# Mutations in a minibinder against the molybdopterin synthase sulfur carrier subunit

Target, the molybdopterin synthase sulfur carrier subunit from the TACK group: MPLVTVKYLTIFSNLTGKREEKVKLQEGSTLKDLAGLLYRKYGRDFEEHAKQAMFLVNGRQAEMNERLSHGDVVVISYPVGGGAWTT

Starting minibinder: DEDVRDVLEAIGAVLFLIRYQLKNGIFSEKIVKQLVNDALGYIKDKISSKRKRRALKRLFKRLLTRIFEKYAKDDPKKMKVLKKLSKKIDQ

In silico complex, binder last:
Amino acid sequence: MPLVTVKYLTIFSNLTGKREEKVKLQEGSTLKDLAGLLYRKYGRDFEEHAKQAMFLVNGRQAEMNERLSHGDVVVISYPVGGGAWTT
Amino acid sequence: DEDVRDVLEAIGAVLFLIRYQLKNGIFSEKIVKQLVNDALGYIKDKISSKRKRRALKRLFKRLLTRIFEKYAKDDPKKMKVLKKLSKKIDQ
């Protein structure tokens, strides 16, 4: 079973009460599958914020259909705040 | 060291997100401050050695400065933000 680390930045550390956790996944699980597990674990407030967040896998932006491997590091964070379009 | 690796991964993610804002011309001082606080929190929570904390803070500040200089060197407002962040890291 792949074991991945999820790190929570910005509001997400407050929503989960932790900076990070390890999550066991079934072989072949995607980033979308991981997100679904977290939505079930942390509820609607987490899900609503996470749908507006950026997910990084191993230091790069990832698509929801990307498959995750043992030892992967997933980061969940806001990339910008509202009103950030000015120079 | 596993704790140092965890901190470096957190610092890397923070730097990526700050670079993302600067590179794409979207900048939020509020979010950038939160991200810097996240990195400092990892250092504080994971690293007990004052010597290692100081070294990691110095590395973080150096890399953060390089990102601002690359994408915002001609923007006095953003460079002023860097100065504030640098002071926070030095504390």

All structures and binding effects described here were computed, not measured.

## Phe27 to Gln and Leu35 to Arg

For this variant, predicted affinity declined sharply. Binder Leu35, in the second helix, had rested against target Leu9 and Thr10, while Phe27, in a loop, had no lasting contact. The variant could not be placed reliably on the target. Burying a charge beside Leu9 was a plausible cause, although neither mutation was tried alone.

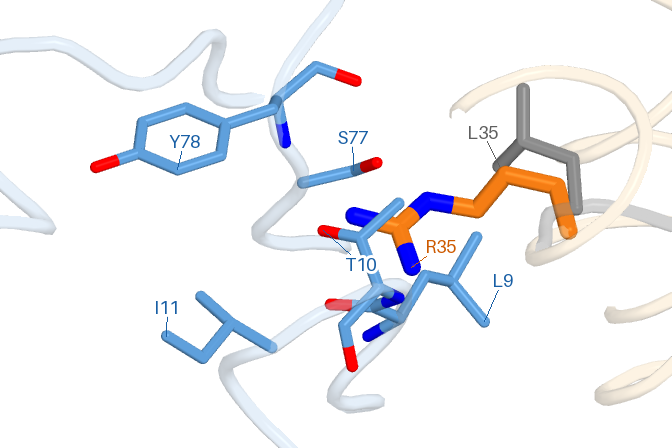
Leu35 to Arg near target Leu9 and Thr10, overlaid on the earlier pose, with the old side chain gray, the new one orange and target residues blue. The close-ups each come from a single predicted structure, whose polar contacts are dashed; the description keeps to bonds found in a majority of the models.

## Ile26 to Val and Ser28 to Tyr

Bearing these loop mutations, the binder was predicted to bind more strongly, and it replaced the starting design as the incumbent. Ile26 had leaned on target Val80 and Ser28 had grazed Gly81, yet neither replacement held a steady contact. Binder Leu17 gained packing against target Met54, while binder Ile31 left Val80. Any benefit therefore seemed indirect.

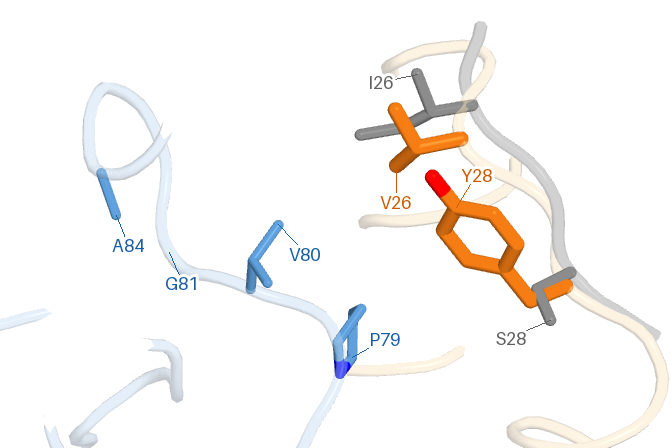
Ile26 to Val and Ser28 to Tyr near target Val80 and Gly81.

## Glu9 to Arg and Val14 to Tyr

With these first-helix mutations in place, the modelled binder fell far short of the incumbent. Both original residues had only brushed the target. Arg9 now hydrogen-bonded to target Asn58 and the Gly71 backbone, and Tyr14 lay against target Lys7 and Leu9. However, the binder shifted, and its Asp6 lost a salt bridge to Lys7. The larger side chains may have gained their contacts by displacing the helix.

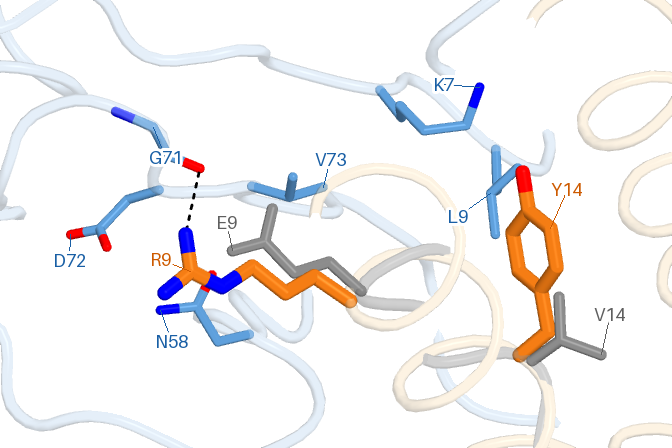
Glu9 to Arg and Val14 to Tyr near target Lys7, Leu9 and Asn58, with the old binder overlaid on the new pose.

## Ala13 to Leu

This mutation was expected to leave the binder far less able to bind. Ala13, in the first helix, had sat against target Val75. Leucine kept that contact and reached target Lys7, but binder Asp6 lost its salt bridge and binder Leu17 parted from target Pro79. The site apparently had room for little more than a methyl group.

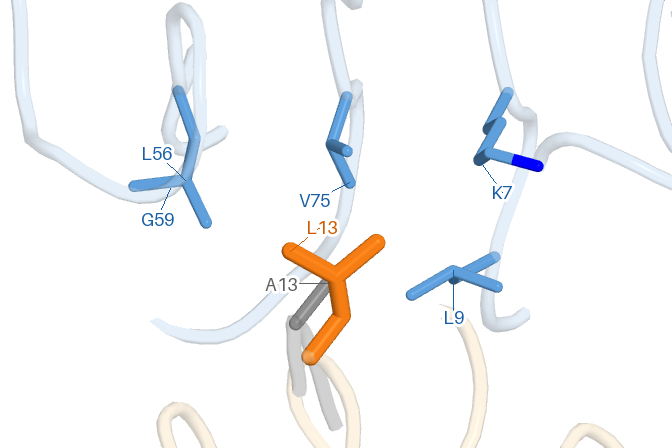
Ala13 to Leu near target Lys7 and Val75.

## Gln21 to Arg

In the predictions, the Arg21 form performed far worse than the incumbent. Gln21, late in the first helix, had lain against target Pro79, and arginine hydrogen-bonded to that residue's backbone instead. Binder Leu17 lost Pro79, and binder Tyr42 lost its hydrogen bond to target Glu20. The new bond evidently did not repay these disturbances.

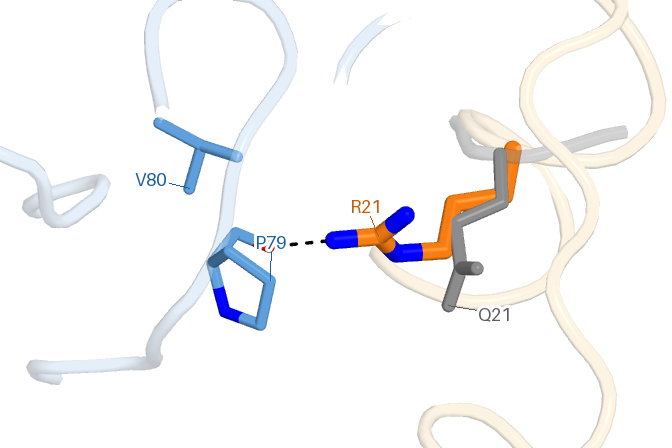
Gln21 to Arg beside target Pro79 and Val80.

## Gln21 to His and Asp38 to Asn

This variant was predicted to bind far more loosely. Besides the Gln21 contact with target Pro79, it altered second-helix Asp38, which had touched target Leu9 and hydrogen-bonded to the Thr10 backbone. No dependable binding arrangement emerged. Carboxylates accept backbone hydrogen bonds more strongly than amides, but histidine could equally have been responsible.

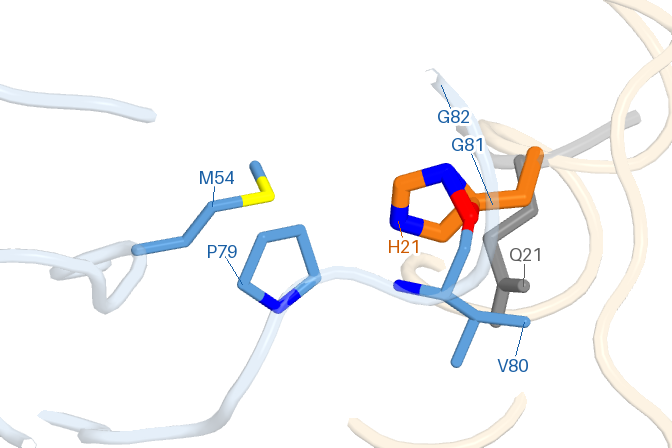
Gln21 to His near target Met54, Pro79 and Val80.

## Leu17 to Phe and Gln34 to Met

For this pair, computed affinity declined. Leu17, in the first helix, had nestled among target Met54, Leu56 and Pro79, and phenylalanine extended to Leu9 and Ser77 as well. In the second helix, Met34 kept glutamine's contact with target Thr10 and added Ile11. The broader packing did not explain the decline, though a rigid ring may have fitted less comfortably.

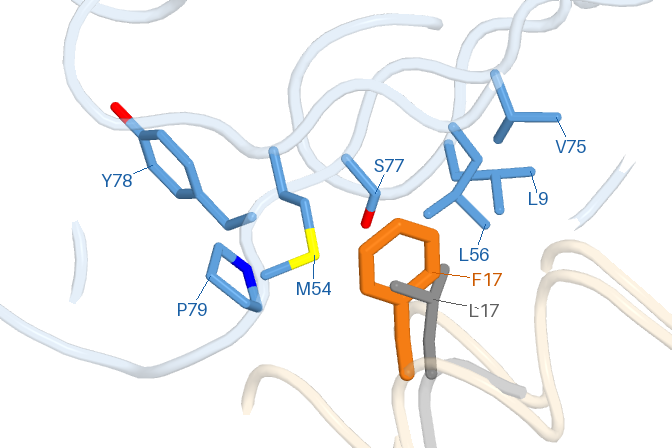
Leu17 to Phe among target Met54, Leu56 and Pro79.

## Gly41 to Phe and Tyr42 to Ile

Bearing these second-helix mutations, the binder was predicted to bind much less strongly. Gly41 had only skimmed target Arg19. Tyr42 had lain against target Lys7 and Arg19 while hydrogen-bonding to Glu20 and the Arg19 backbone. The variant's placement was uncertain. Isoleucine could not supply those bonds, and phenylalanine may have added crowding.

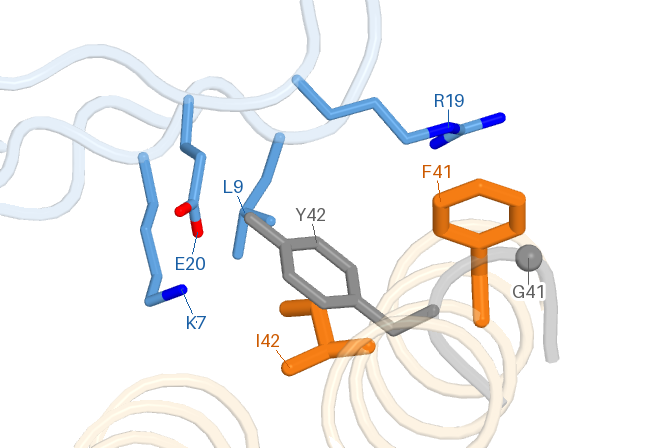
Gly41 to Phe and Tyr42 to Ile near target Lys7, Arg19 and Glu20.

## Gly41 to Gln and Tyr42 to Ser

With polar residues at the same positions, the modelled binder trailed the incumbent by a wide margin. Again, no trustworthy complex was obtained. Serine retained a hydroxyl but probably lacked the reach to bond with target Arg19 and Glu20. The share owed to Gln41 remained unknown.

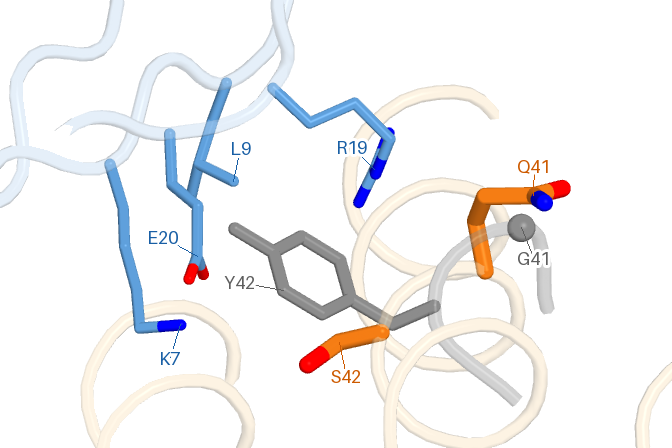
Gly41 to Gln and Tyr42 to Ser near target Lys7, Arg19 and Glu20.

## Ala10 to Leu

This mutation was expected to leave the binder less able to bind. Ala10, in the first helix, had just reached target Lys7, whereas leucine settled against target Leu9. No other contact changed, so the contacts left the decline unexplained.

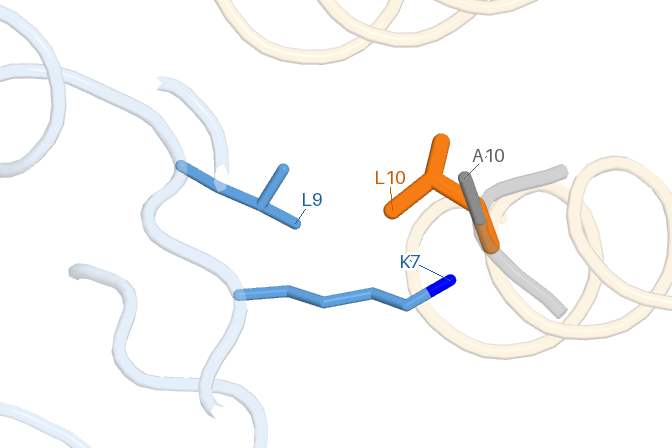
Ala10 to Leu near target Lys7 and Leu9.

## Tyr42 to Arg

The Arg42 form performed far worse than the incumbent in the predictions. Like tyrosine, arginine hydrogen-bonded to the target Arg19 backbone, and it added a backbone bond to Tyr8 and a salt bridge to Glu20. It also brought positive charge close to target Lys7 and Arg19, and binder Asp6 lost its salt bridge. Repulsion and the missing ring probably outweighed the gains.

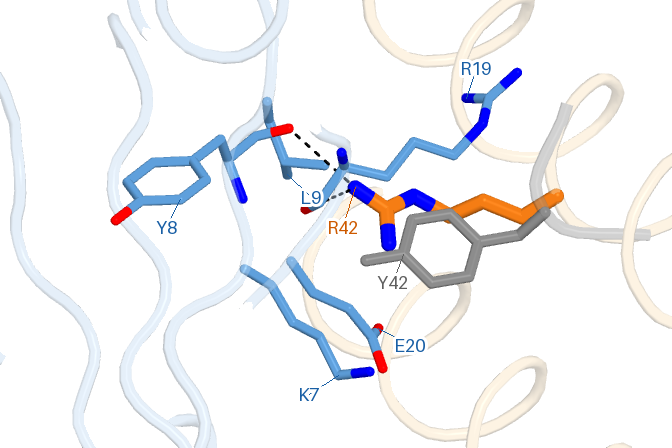
Tyr42 to Arg among target Lys7, Tyr8, Arg19 and Glu20.

## Tyr42 to Met

This variant was computed to be a far looser binder. Methionine preserved the packing against target Lys7 and Arg19 but made none of tyrosine's hydrogen bonds, and binder Leu17 lost target Met54. Nonpolar contact alone appeared insufficient here.

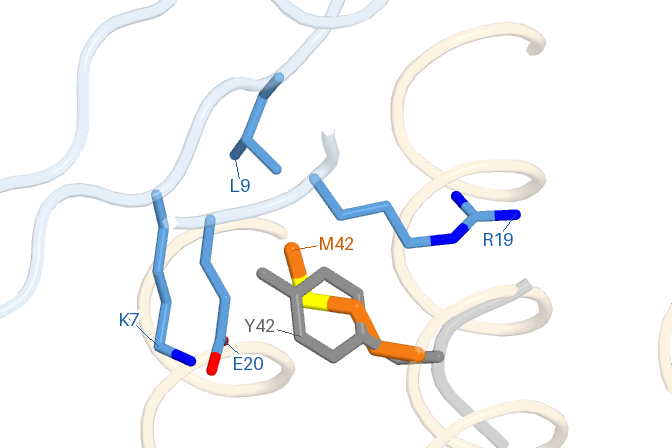
Tyr42 to Met near target Lys7, Arg19 and Glu20.

## Asp6 to Lys and Lys88 to Arg

For this variant, predicted affinity fell steeply. Asp6, early in the first helix, had paired with target Lys7 while lying near the like-charged Glu20. Binder Lys88, in the fourth helix, had no stable contact. The variant could not be positioned with confidence. Repulsion between the new lysine and target Lys7 was the likelier cause, though it was not isolated.

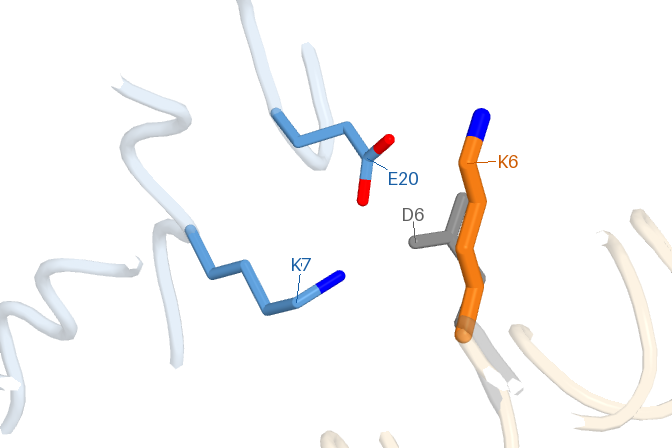
Asp6 to Lys near target Lys7 and Glu20, overlaid on the earlier pose.

## Tyr28 to His and Tyr42 to Trp

Bearing these mutations, the binder was predicted to bind far less strongly. His28 grazed target Thr86, where tyrosine had held no steady contact. Trp42 covered target Lys7, Arg19 and Glu20 but lacked tyrosine's hydrogen bonds. Together with the methionine result, this suggested that the hydroxyl mattered, although His28 may have contributed.

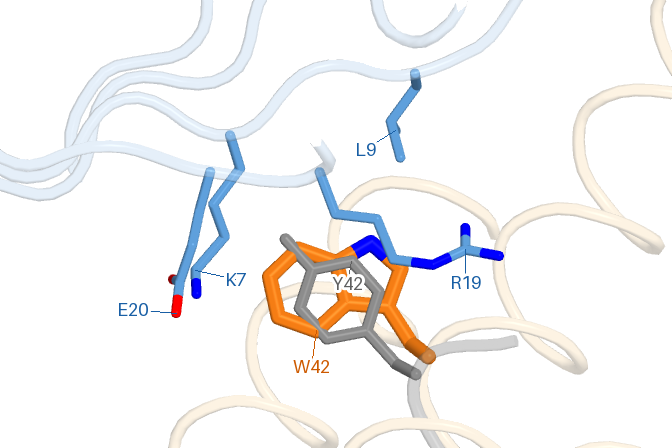
Tyr42 to Trp near target Lys7, Arg19 and Glu20.

## Leu17 to Ile

With Ile17 in place, the modelled binder underperformed the incumbent. Leucine's packing against target Met54, Leu56 and Pro79 dwindled to glancing contacts, although binder Phe16 gained Met54 and binder Tyr20 and Gln21 reached target Val80. Since the two residues are isomers, the site seemed sensitive to side-chain shape.

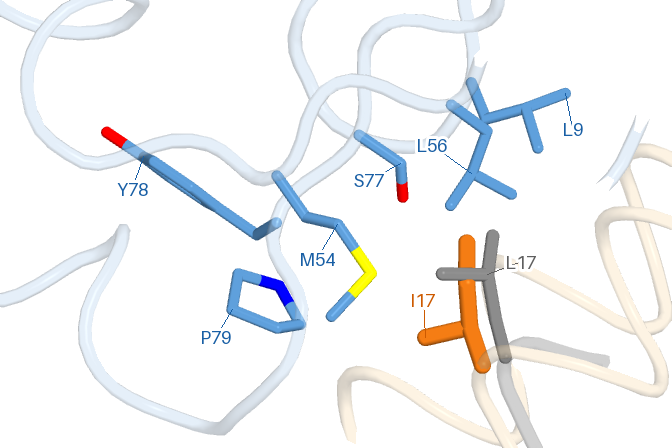
Leu17 to Ile among target Met54, Leu56 and Pro79.

## Asp6 to Glu and Gln34 to Met

These mutations were expected to leave the binder about as able to bind, and the incumbent was retained. Glu6 exchanged the salt bridge to target Lys7 for a backbone hydrogen bond and stayed near the like-charged Glu20. Binder Glu9 took over the salt bridge, and Met34 again added target Ile11. The result hinted that Phe17 had caused the earlier decline involving Met34.

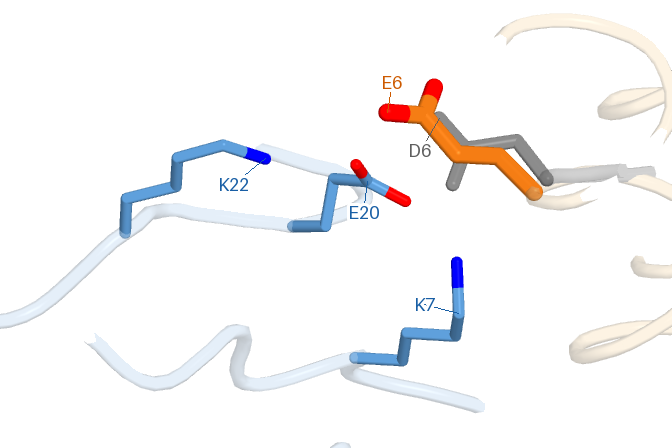
Asp6 to Glu near target Lys7, Glu20 and Lys22.

## Asp6 to Ser

The Ser6 form performed better in the predictions and became the incumbent. Serine hydrogen-bonded to both target Lys7 and Glu20, while binder Glu9 lay against Lys7 and supplied the salt bridge. A neutral hydroxyl probably suited this mixed-charge site because aspartate and glutamate would repel Glu20, and lysine would repel Lys7.

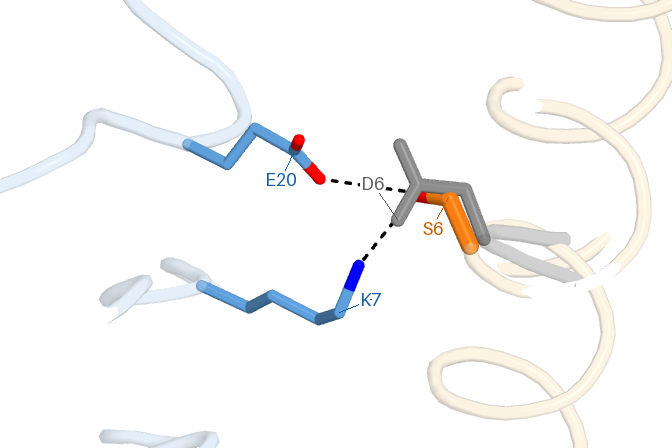
Asp6 to Ser beside target Lys7 and Glu20.

## Tyr28 to Ser

This reversion was predicted to bind on a par with the incumbent and was not carried forward. Tyr28 had brushed target Trp85, and serine brushed Gly81 instead. Binder Ile31 regained target Val80, while binder Leu17 lost Met54 and Leu56. Tyrosine thus seemed dispensable, pointing tentatively to Val26 as the source of the earlier loop gain.

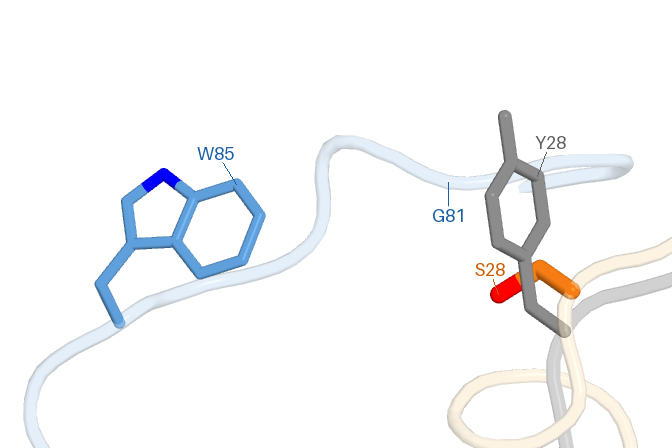
Tyr28 to Ser near target Gly81 and Trp85.

## The resulting design

The best design combined Asp6 to Ser, Ile26 to Val and Ser28 to Tyr. It had a confidently modelled interface and was predicted to bind far better than the starting design.

Final sequence: DEDVRSVLEAIGAVLFLIRYQLKNGVFYEKIVKQLVNDALGYIKDKISSKRKRRALKRLFKRLLTRIFEKYAKDDPKKMKVLKKLSKKIDQ

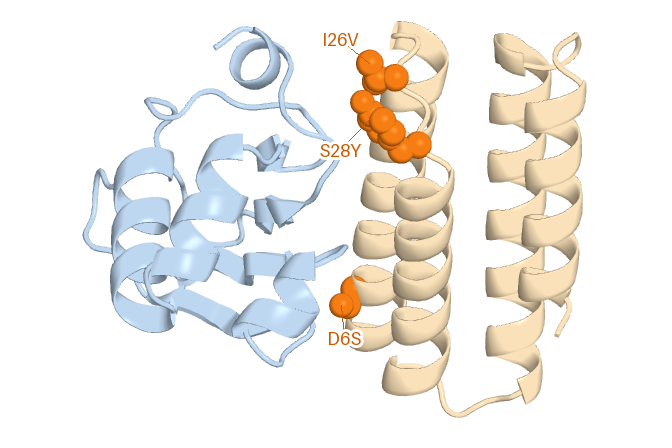
The final complex, with the target pale blue, the binder pale orange and the side chains that differ from the start as orange spheres.

## What the target wants from a binder

Around target Lys7, Arg19 and Glu20, the predictions favored a small neutral hydroxyl at binder position 6 and tyrosine at 42, which combined packing with hydrogen bonding. Binder Glu9, Asp45 and Lys46 supplied the respective countercharges.

On the target's nonpolar surface, they favored alanine at binder position 13 against Val75 and leucine at 17 against Met54 and Leu56, flanked by binder Phe16 and Tyr20. They also favored keeping binder Gln21 against target Pro79 and, on evidence from paired mutations only, binder Leu35 and Asp38 against target Leu9 and Thr10. Binder loop position 28 accepted either serine or tyrosine.

The predictions disfavored extra bulk at binder positions 10 and 13, new positive charge near target Lys7, and every replacement tried for binder Tyr42. Added contacts repeatedly failed to improve predicted binding when they disturbed existing ones.